# Side-chain changes in a nanobody against acyl carrier protein

Our target was acyl carrier protein from Bacteroidota: MDNKKLKETIISVVEDFFEDELEIEFDKSVTDCKLFGGDGPLDSMSLVTLLVNLEEVIEDEFNISLVLANEKAMSRRTSPFSRLNYLIDFILEEIQNSNEK

The starting nanobody, numbered sequentially rather than by an antibody scheme: QVQLQESGGGLVQPGGSLRLSCAASGRTSNVRGMSWFRQAPGKEREFVAVALAGTGITFYADSVQGRFTVSRDDAKNTVYLQMNSLKPEDTAVYYCAILMRRSRGKLRFYWGQGTQVTVSA

Computed backbone of the complex, before any changes:
Amino acid sequence: MDNKKLKETIISVVEDFFEDELEIEFDKSVTDCKLFGGDGPLDSMSLVTLLVNLEEVIEDEFNISLVLANEKAMSRRTSPFSRLNYLIDFILEEIQNSNEK
Amino acid sequence: QVQLQESGGGLVQPGGSLRLSCAASGRTSNVRGMSWFRQAPGKEREFVAVALAGTGITFYADSVQGRFTVSRDDAKNTVYLQMNSLKPEDTAVYYCAILMRRSRGKLRFYWGQGTQVTVSA
């Protein structure tokens, strides 16, 4: 599995979501981009929408099935969805765990 | 094109219950989630609850957790919102919104017309 390519794909989906659905400029050079919670740009429903988007794109491009929008993760309200780098790390961990078949 | 029809709103006393329904018709094969939002006078529209397709996982706003229950009837393409222990602050127009796949990697909300819920002594 090419983690660099996966990371680039996640960032691209988030960039497209910010620009297309939120109409917010996205700077992919910012490593500490706020997402959900606090004064971040995502509310609960836009977060769920982004997560479902990520699940579908990752399955299409890497043939990996993930459930990111799950009740356990959403009930915590902050991490891992609070910042882009936390989200990327969370997805990489979930994929590494699922690769054990 | 998808069409949404909400029903079940009305006037109810504090502590009462209502059940909202939203039936989806037309092109419904790409529905990924069915949800409820609400908008009180002079306030921004806010998320209430969602039921995701496939997994059936549900999420709720903190303000309604434990009082409201969202459920789906897939055969009827219908989402329900059971609202218990209603408070005056629950007064709002309630909107059904469905999350649909437009194309690969693109999702969009489609909104109903809304149904009024009024909680008043």
């Amino acid at each position: 599995m090419d983690n660099k390519k996966l990371k680039e794909t996640i960032i691209s989906v988030v960039e497209d979501f910010f620009e297309d659905e939120l109409e917010i400029e996205f700077d992919k050079s910012v490593t500490d981009c706020k997402l959900f919670g606090g004064d971040g740009p995502l509310d609960s429903m836009s977060l769920v929408t982004l997560l479902v988007n990520l699940e579908e794109v990752i399955e299409d491009e890497f043939n990996i099935s993930l459930v990111l929008a799950n009740e356990k993760a959403m009930s915590r309200r902050t991490s891992p969805f609070s910042r882009l780098n936390y989200l990327i790390d969370f997805i990489l961990e979930e994929i590494q765990n699922s690769n054990e078949k | 094109q998808v069409q949404l029809q909400e029903s079940g709103g009305g006037l109810v006393q504090p502590g009462g219950s209502l059940r909202l329904s939203c039936a989806a018709s037309g092109r419904t094969s790409n529905v990924r989630g069915m949800s409820w939002f609400r908008q009180a006078p002079g306030k921004e529209r806010e998320f209430v609850a969602v039921a995701l397709a496939g997994t059936g996982i549900t999420f709720y706003a903190d303000s309604v957790q434990g009082r409201f229950t969202v459920s789906r009837d897939d055969a009827k393409n219908t989402v329900y919102l059971q609202m218990n222990s209603l408070k005056p602050e629950d007064t709002a127009v309630y909107y059904c919104a469905i999350l649909m796949r437009r194309s690969r990697g693109k999702l969009r909300f489609y909104w109903g017309q809304g149904t009024q819920v009024t909680v008043s002594a």

Every structure here was computed rather than measured, and each effect on binding reflects how a model judged the predicted interface.

## 1. F59→Q

We began in the nanobody's CDR2 with F59→Q, aromatic to polar. The starting design had no reliable placement on the target, so F59 had no known partners.

The calculation disfavored the change. The variant could not be placed either, leaving no contacts to explain why. The starting design remained the template, meaning the best design so far.

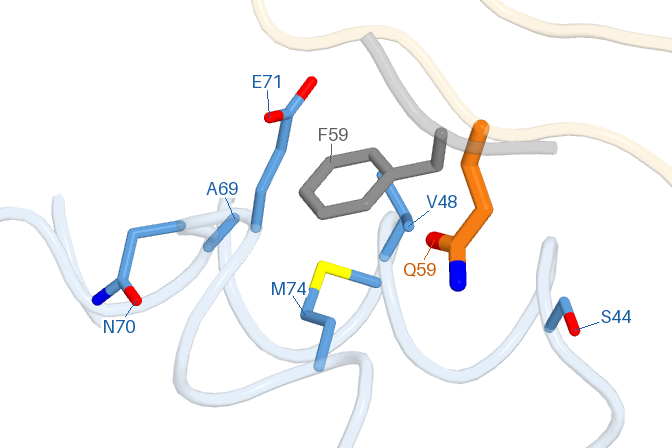
F59→Q near target residues V48, A69 and M74, with the old side chain gray, the new one orange and the target's residues blue. Throughout, dashed lines are the polar contacts of just the one model drawn; some don't hold up in repeat predictions, and the text doesn't count them.

## 2. G33→L

Next came G33→L in CDR1, adding a hydrophobic side chain where there had been none, and no assignable contact.

By the model, this nanobody was more likely to bind. It now settled into a pose, with L33 against the target's M45. Leucine probably supplied a nonpolar foothold, and this design became the template.

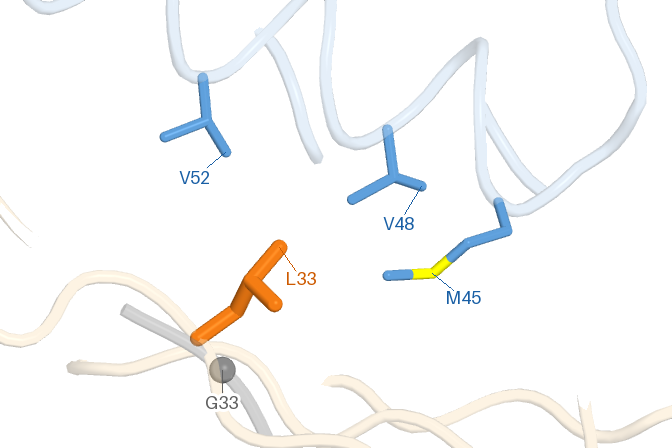
G33→L with target residues M45, V48 and V52.

## 3. F109→I

In CDR3, F109 also rested on the target's M45. F109→I kept the position hydrophobic but removed its ring.

Predicted affinity was lower, and the pose became uncertain again. Methionine packs well against aromatic faces, which isoleucine presumably could not imitate. F109 stayed.

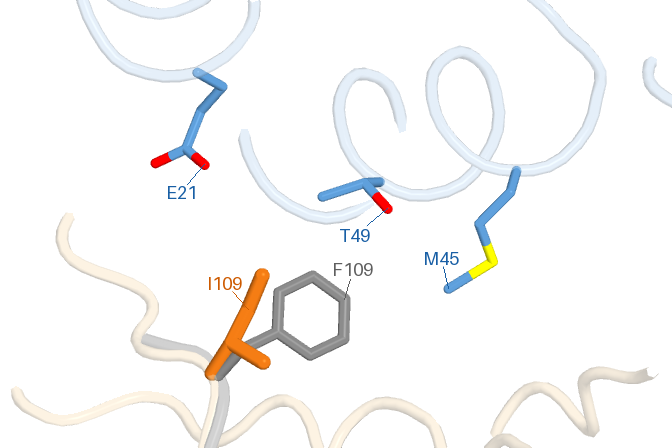
F109→I, with the variant laid onto the earlier pose, near target residues E21, M45 and T49.

## 4. L52→W

Back in CDR2, L52 lay against the target's V48 and A69. L52→W put the largest aromatic side chain there.

The modelled interaction got much weaker, with no trustworthy pose left. Both residues are hydrophobic, so the likely trouble was size: a spot that suited leucine may have had no room for tryptophan. We kept L52.

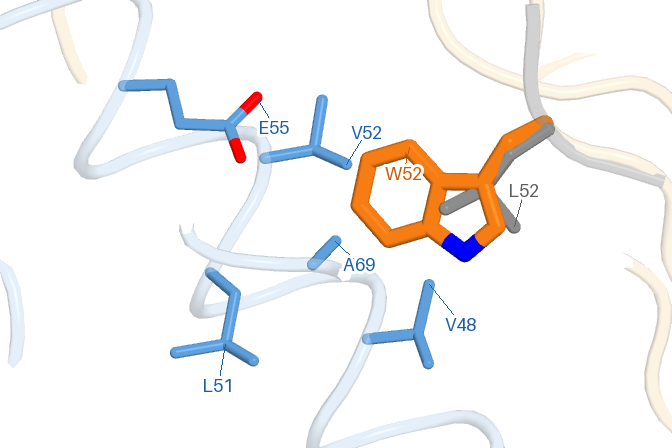
L52→W, with the variant overlaid on the earlier pose, near target residues V48, V52 and A69.

## 5. L99→Y

CDR3's L99 touched the target's V52. L99→Y offered a longer, aromatic side chain tipped with a hydroxyl.

The calculation strongly favored it. Y99 covered the target's T49 and V52 and hydrogen-bonded to its N53. Meanwhile the nanobody's L33 moved from target M45 to T49, and its L107 left target V52.

Tyrosine seems well matched to this stretch of helix, where nonpolar surface adjoins a polar amide. Y99 joined L33 in the template.

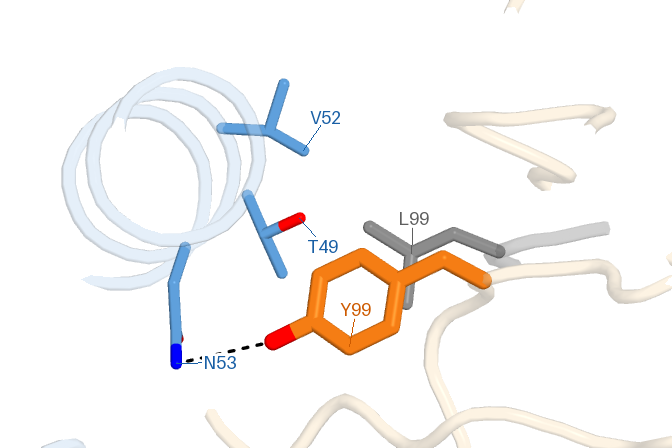
L99→Y with target residues T49, V52 and N53.

## 6. L107→Y

What about the same exchange further along CDR3? Before L107→Y, the leucine leaned on the target's N53 and E56.

This variant scored below the template. Y107 packed against target E56 and hydrogen-bonded to it, but the nanobody's Y99 lost touch with target V52. The bulkier residue may have disturbed that packing, and it was not retained.

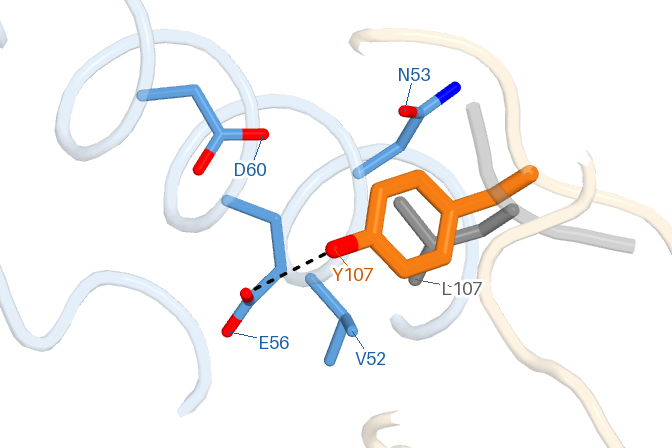
L107→Y with target residues V52, N53, E56 and D60.

## 7. G54→A

G54→A added just a methyl group to CDR2, at a glycine with no consistent target contact.

Predicted affinity was higher. A54 met V67 in a target loop. Elsewhere, the nanobody's R32 and R104 formed salt bridges with target E59 and D60, respectively, and its L107 regained target V52.

The methyl may have filled a small gap or stiffened CDR2, helping the whole nanobody seat. A54 was carried forward.

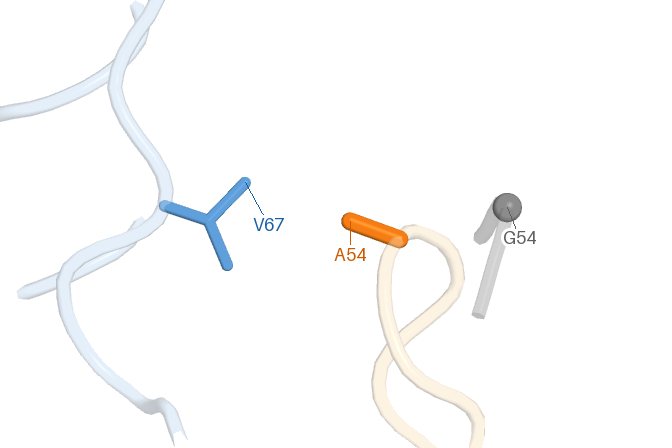
G54→A beside target residue V67.

## 8. Y99→H

Now consider Y99, which lay across the target's T49 and V52 and hydrogen-bonded to N53. Y99→H substituted a smaller, more polar ring.

The model judged binding far less likely. H99 only grazed target M45 and T49, and the nanobody's R32 lost target V52 and its salt bridges to E55 and E59. Histidine apparently lacked tyrosine's reach and packing surface. The template kept Y99.

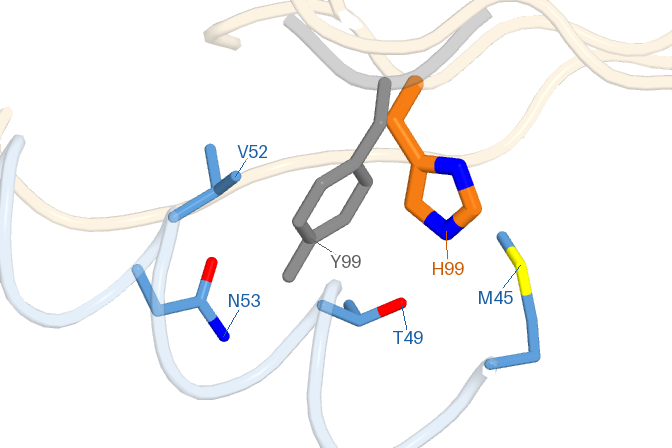
Y99→H with target residues M45, T49, V52 and N53.

## 9. I57→V

In CDR2, I57 sat against the target's loop residue N70. I57→V shortened it by one carbon.

The predicted affinity hardly moved. V57 had no lasting target contact, which suggests that touching N70 contributed little. With nothing gained, I57 stayed.

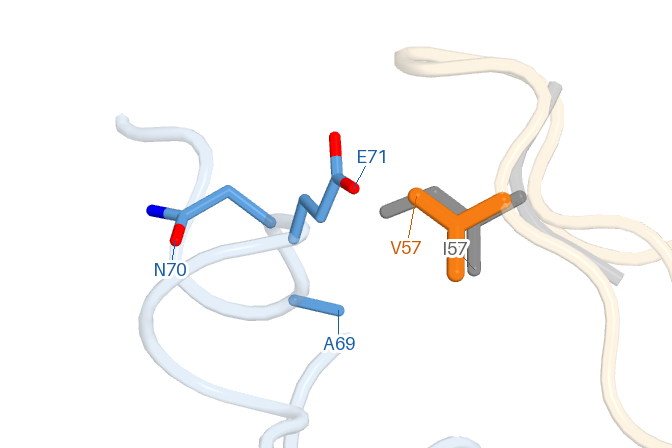
I57→V near target residues A69, N70 and E71.

## 10. G105→R

CDR3's G105 just brushed the target's E56, V57 and D60. G105→R brought a long, positive side chain to this acidic region.

The variant scored about level with the template. R105 hydrogen-bonded to target T9 and S12, and both packed and formed a salt bridge with E61. The nanobody's K106 paired with target D20, while its R104 switched from D60 to E61.

However, its L33 and L107 lost target V48 and V52, respectively. Gains and losses may have cancelled, and G105 remained.

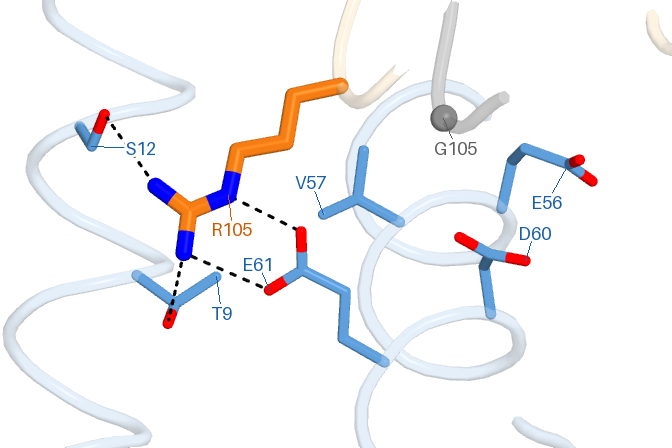
G105→R with target residues T9, S12, D60 and E61.

## 11. L107→R

By now, CDR3's L107 touched the target's V52, N53 and E56. L107→R placed a positive charge beside that glutamate.

Predicted affinity was far lower. R107 did form a salt bridge with target E56, and the nanobody's T55 and K106 reached target V67 and D20. But its R32 lost the bridges to target E55 and E59, and its R104 the bridge to D60.

Like tyrosine, this larger residue may have engaged E56 at its neighbors' expense. We kept leucine.

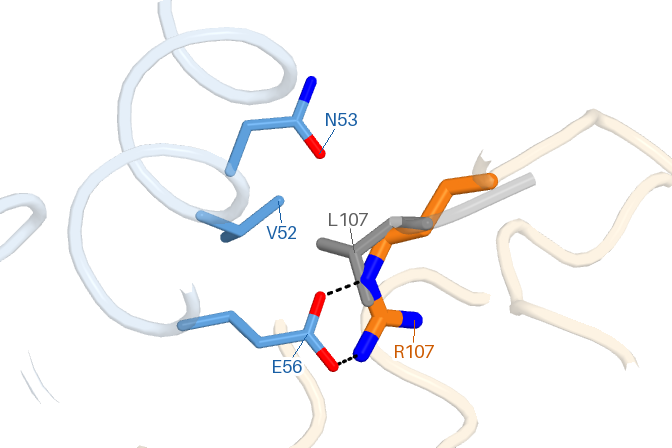
L107→R with target residues V52, N53 and E56.

## 12. L107→Q

At the same leucine, against target V52, N53 and E56, L107→Q introduced a neutral, polar side chain.

The calculation showed no clear preference, although Q107 held no steady contact. The nanobody's S35 and V50 picked up target M45 and V48, and its R101 moved from target E56 to E59, while its R32 and R104 lost their bridges to E59 and D60.

So leucine's own contacts seemed replaceable, and avoiding bulk may matter more here. The template was unchanged.

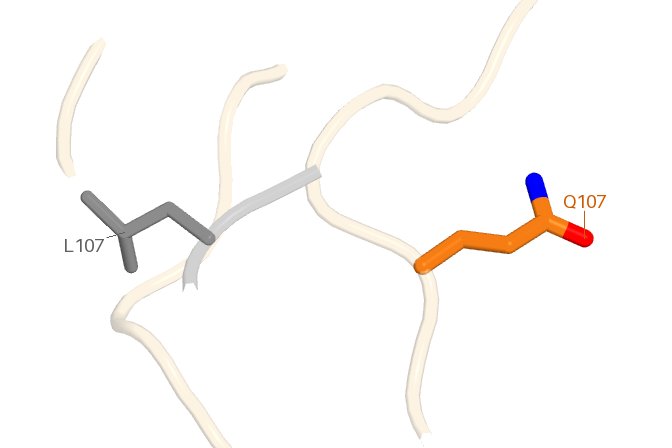
L107→Q, with the old binder laid onto the new pose and no target residue close enough to be drawn.

## 13. G105→L

We returned to G105, in glancing contact with target E56, V57 and D60, for the hydrophobic change G105→L.

The modelled interaction got weaker. L105 rested on target E61, and the nanobody's R104 and K106 paired with target E61 and D20. The R104 bridge to target D60 was lost, as were the nanobody's R32 bridge to E59 and L33 contact with V48.

Leucine probably rearranged the loop much as arginine had, without arginine's compensating polar bonds. G105 stayed.

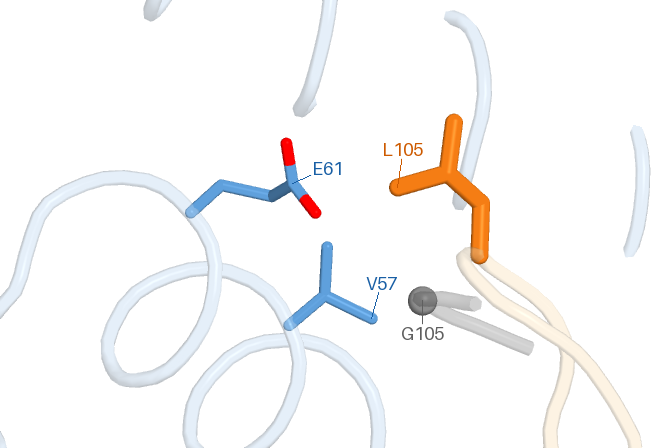
G105→L, with the old binder overlaid on the new pose, near target residues V57 and E61.

## 14. I57→L

I57→L kept the size of this CDR2 residue, which touched target N70, but moved its branch point.

By the model, binding was about as likely as before. L57 also lay against N70. Together with valine, this suggested a position tolerant of similar aliphatic residues, and the template retained I57.

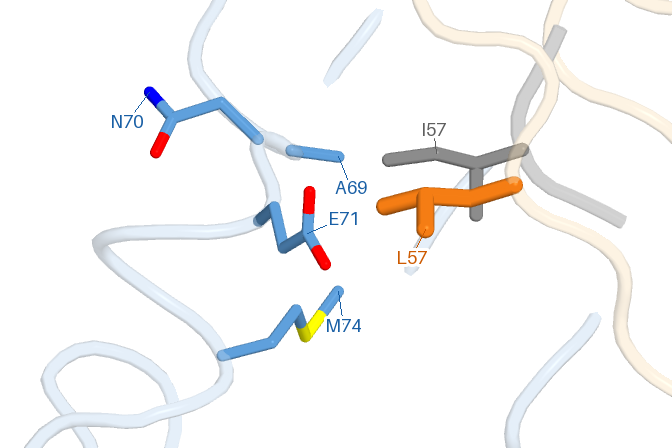
I57→L with target residues A69, N70, E71 and M74.

## 15. R101→T

In CDR3, R101 formed a salt bridge with the target's E56. R101→T replaced it with a short, neutral side chain.

The modelled interaction was essentially unchanged. T101 packed against E56 and hydrogen-bonded to it. The nanobody's R32 added packing on target E55, while its F109 lost target T49. A hydrogen bond could apparently stand in for the charge pair, but R101 stayed.

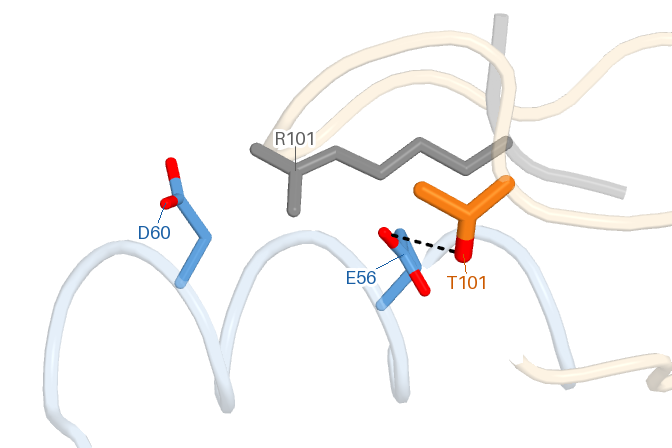
R101→T with target residues E56 and D60.

## 16. L33→Y

CDR1's L33 was nestled among the target's V48, T49 and V52. L33→Y introduced a large ring there.

This design scored far below the template and could no longer be placed with confidence. Glycine had offered nothing to pack, and tyrosine probably offered too much, so the site seems to fit a medium-sized hydrophobic residue. L33 remained.

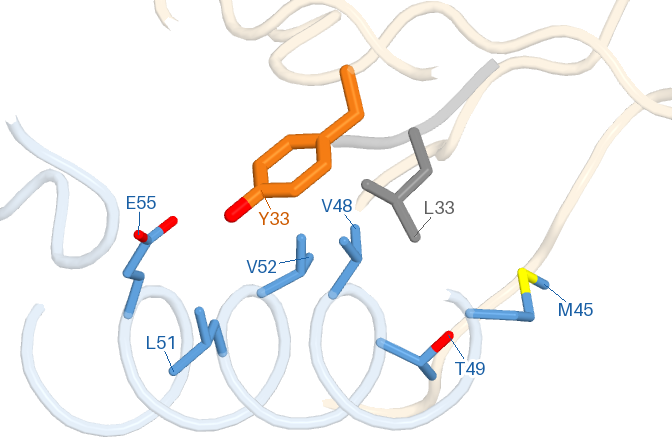
L33→Y with target residues M45, V48, T49 and V52.

## 17. Y99→V

Y99→V put a short, branched side chain in place of the CDR3 tyrosine that spanned target T49, V52 and N53.

The calculation strongly disfavored it. V99 made no sustained contact, and the nanobody's R32 and R104 lost their salt bridges to target E55, E59 and D60. Valine was presumably too short to reach the helix, and we kept Y99.

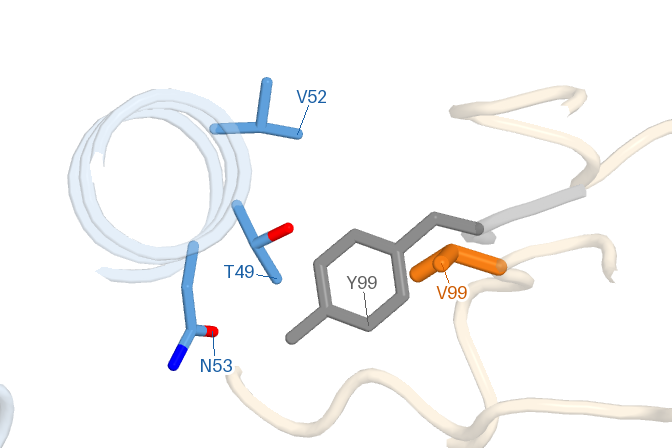
Y99→V near target residues T49, V52 and N53.

## 18. Y99→A

Y99→A cut the same tyrosine, with its contacts to target T49, V52 and N53, back to a methyl group.

Predicted affinity was lower. A99 had no regular partner, and the pose shifted: the nanobody's L52, T55 and F59 gained target V52, V67 and A69, respectively, while its R32 lost target V52, E55 and E59.

That new CDR2 packing may explain why alanine cost less than histidine or valine. Y99 stayed in the template.

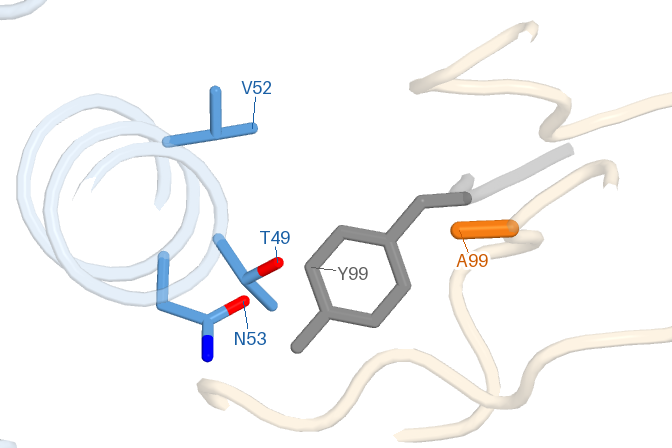
Y99→A near target residues T49, V52 and N53.

## 19. G105→T

G105→T placed a small, branched, polar residue where CDR3's glycine skimmed target E56, V57 and D60.

The model rated this variant less likely to bind. T105 found no stable partner. Although the nanobody's K106 paired with target D20, its R32 lost packing on target E56 and the bridge to E59, and its R104 lost the bridge to D60.

Every replacement here broke that last bridge, suggesting that glycine permits the loop shape it needs. G105 was retained.

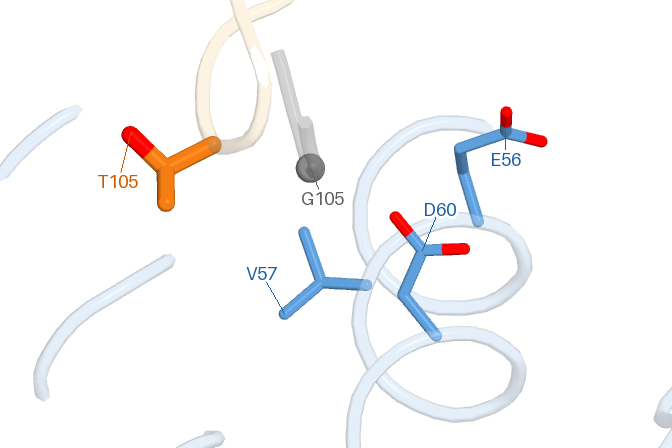
G105→T near target residues E56, V57 and D60.

## What the predictions favor

The best design came from trial 7 and carried G33→L, L99→Y and G54→A. It scored far above the start, with moderate confidence in its predicted interface.

Its sequence was: QVQLQESGGGLVQPGGSLRLSCAASGRTSNVRLMSWFRQAPGKEREFVAVALAATGITFYADSVQGRFTVSRDDAKNTVYLQMNSLKPEDTAVYYCAIYMRRSRGKLRFYWGQGTQVTVSA

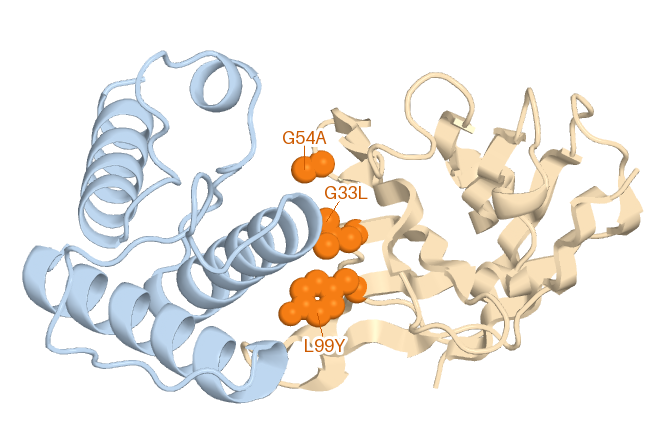
The final complex, with the target pale blue, the nanobody pale orange and side chains that differ from the start as orange spheres.

So what did this target want? The predictions favored close-fitting packing on its helical M45, V48, T49 and V52. On the nanobody, that meant leucines at 33 and 52, phenylalanine at 109, and tyrosine at 99, which also hydrogen-bonded to target N53. A small alanine at 54 suited target V67. The nanobody's framework F37 and F47 also met target M45, though they were never varied, and its F59 covered target V48 and M74.

Beside this patch, the better-scoring pose paired the nanobody's R32 with target E55, E56 and E59, and its R104 with target D60, with glycine at 105 apparently supporting the loop. Nanobody positions 57 and 101 tolerated the changes tried, and 107 accepted glutamine.

The calculations argued against large rings at 33 or 52, shorter residues at 99, loss of the ring at 109, tyrosine or arginine at 107, and leucine or threonine at 105. Although the target is acidic, added arginines brought no predicted gain when their new salt bridges displaced existing ones.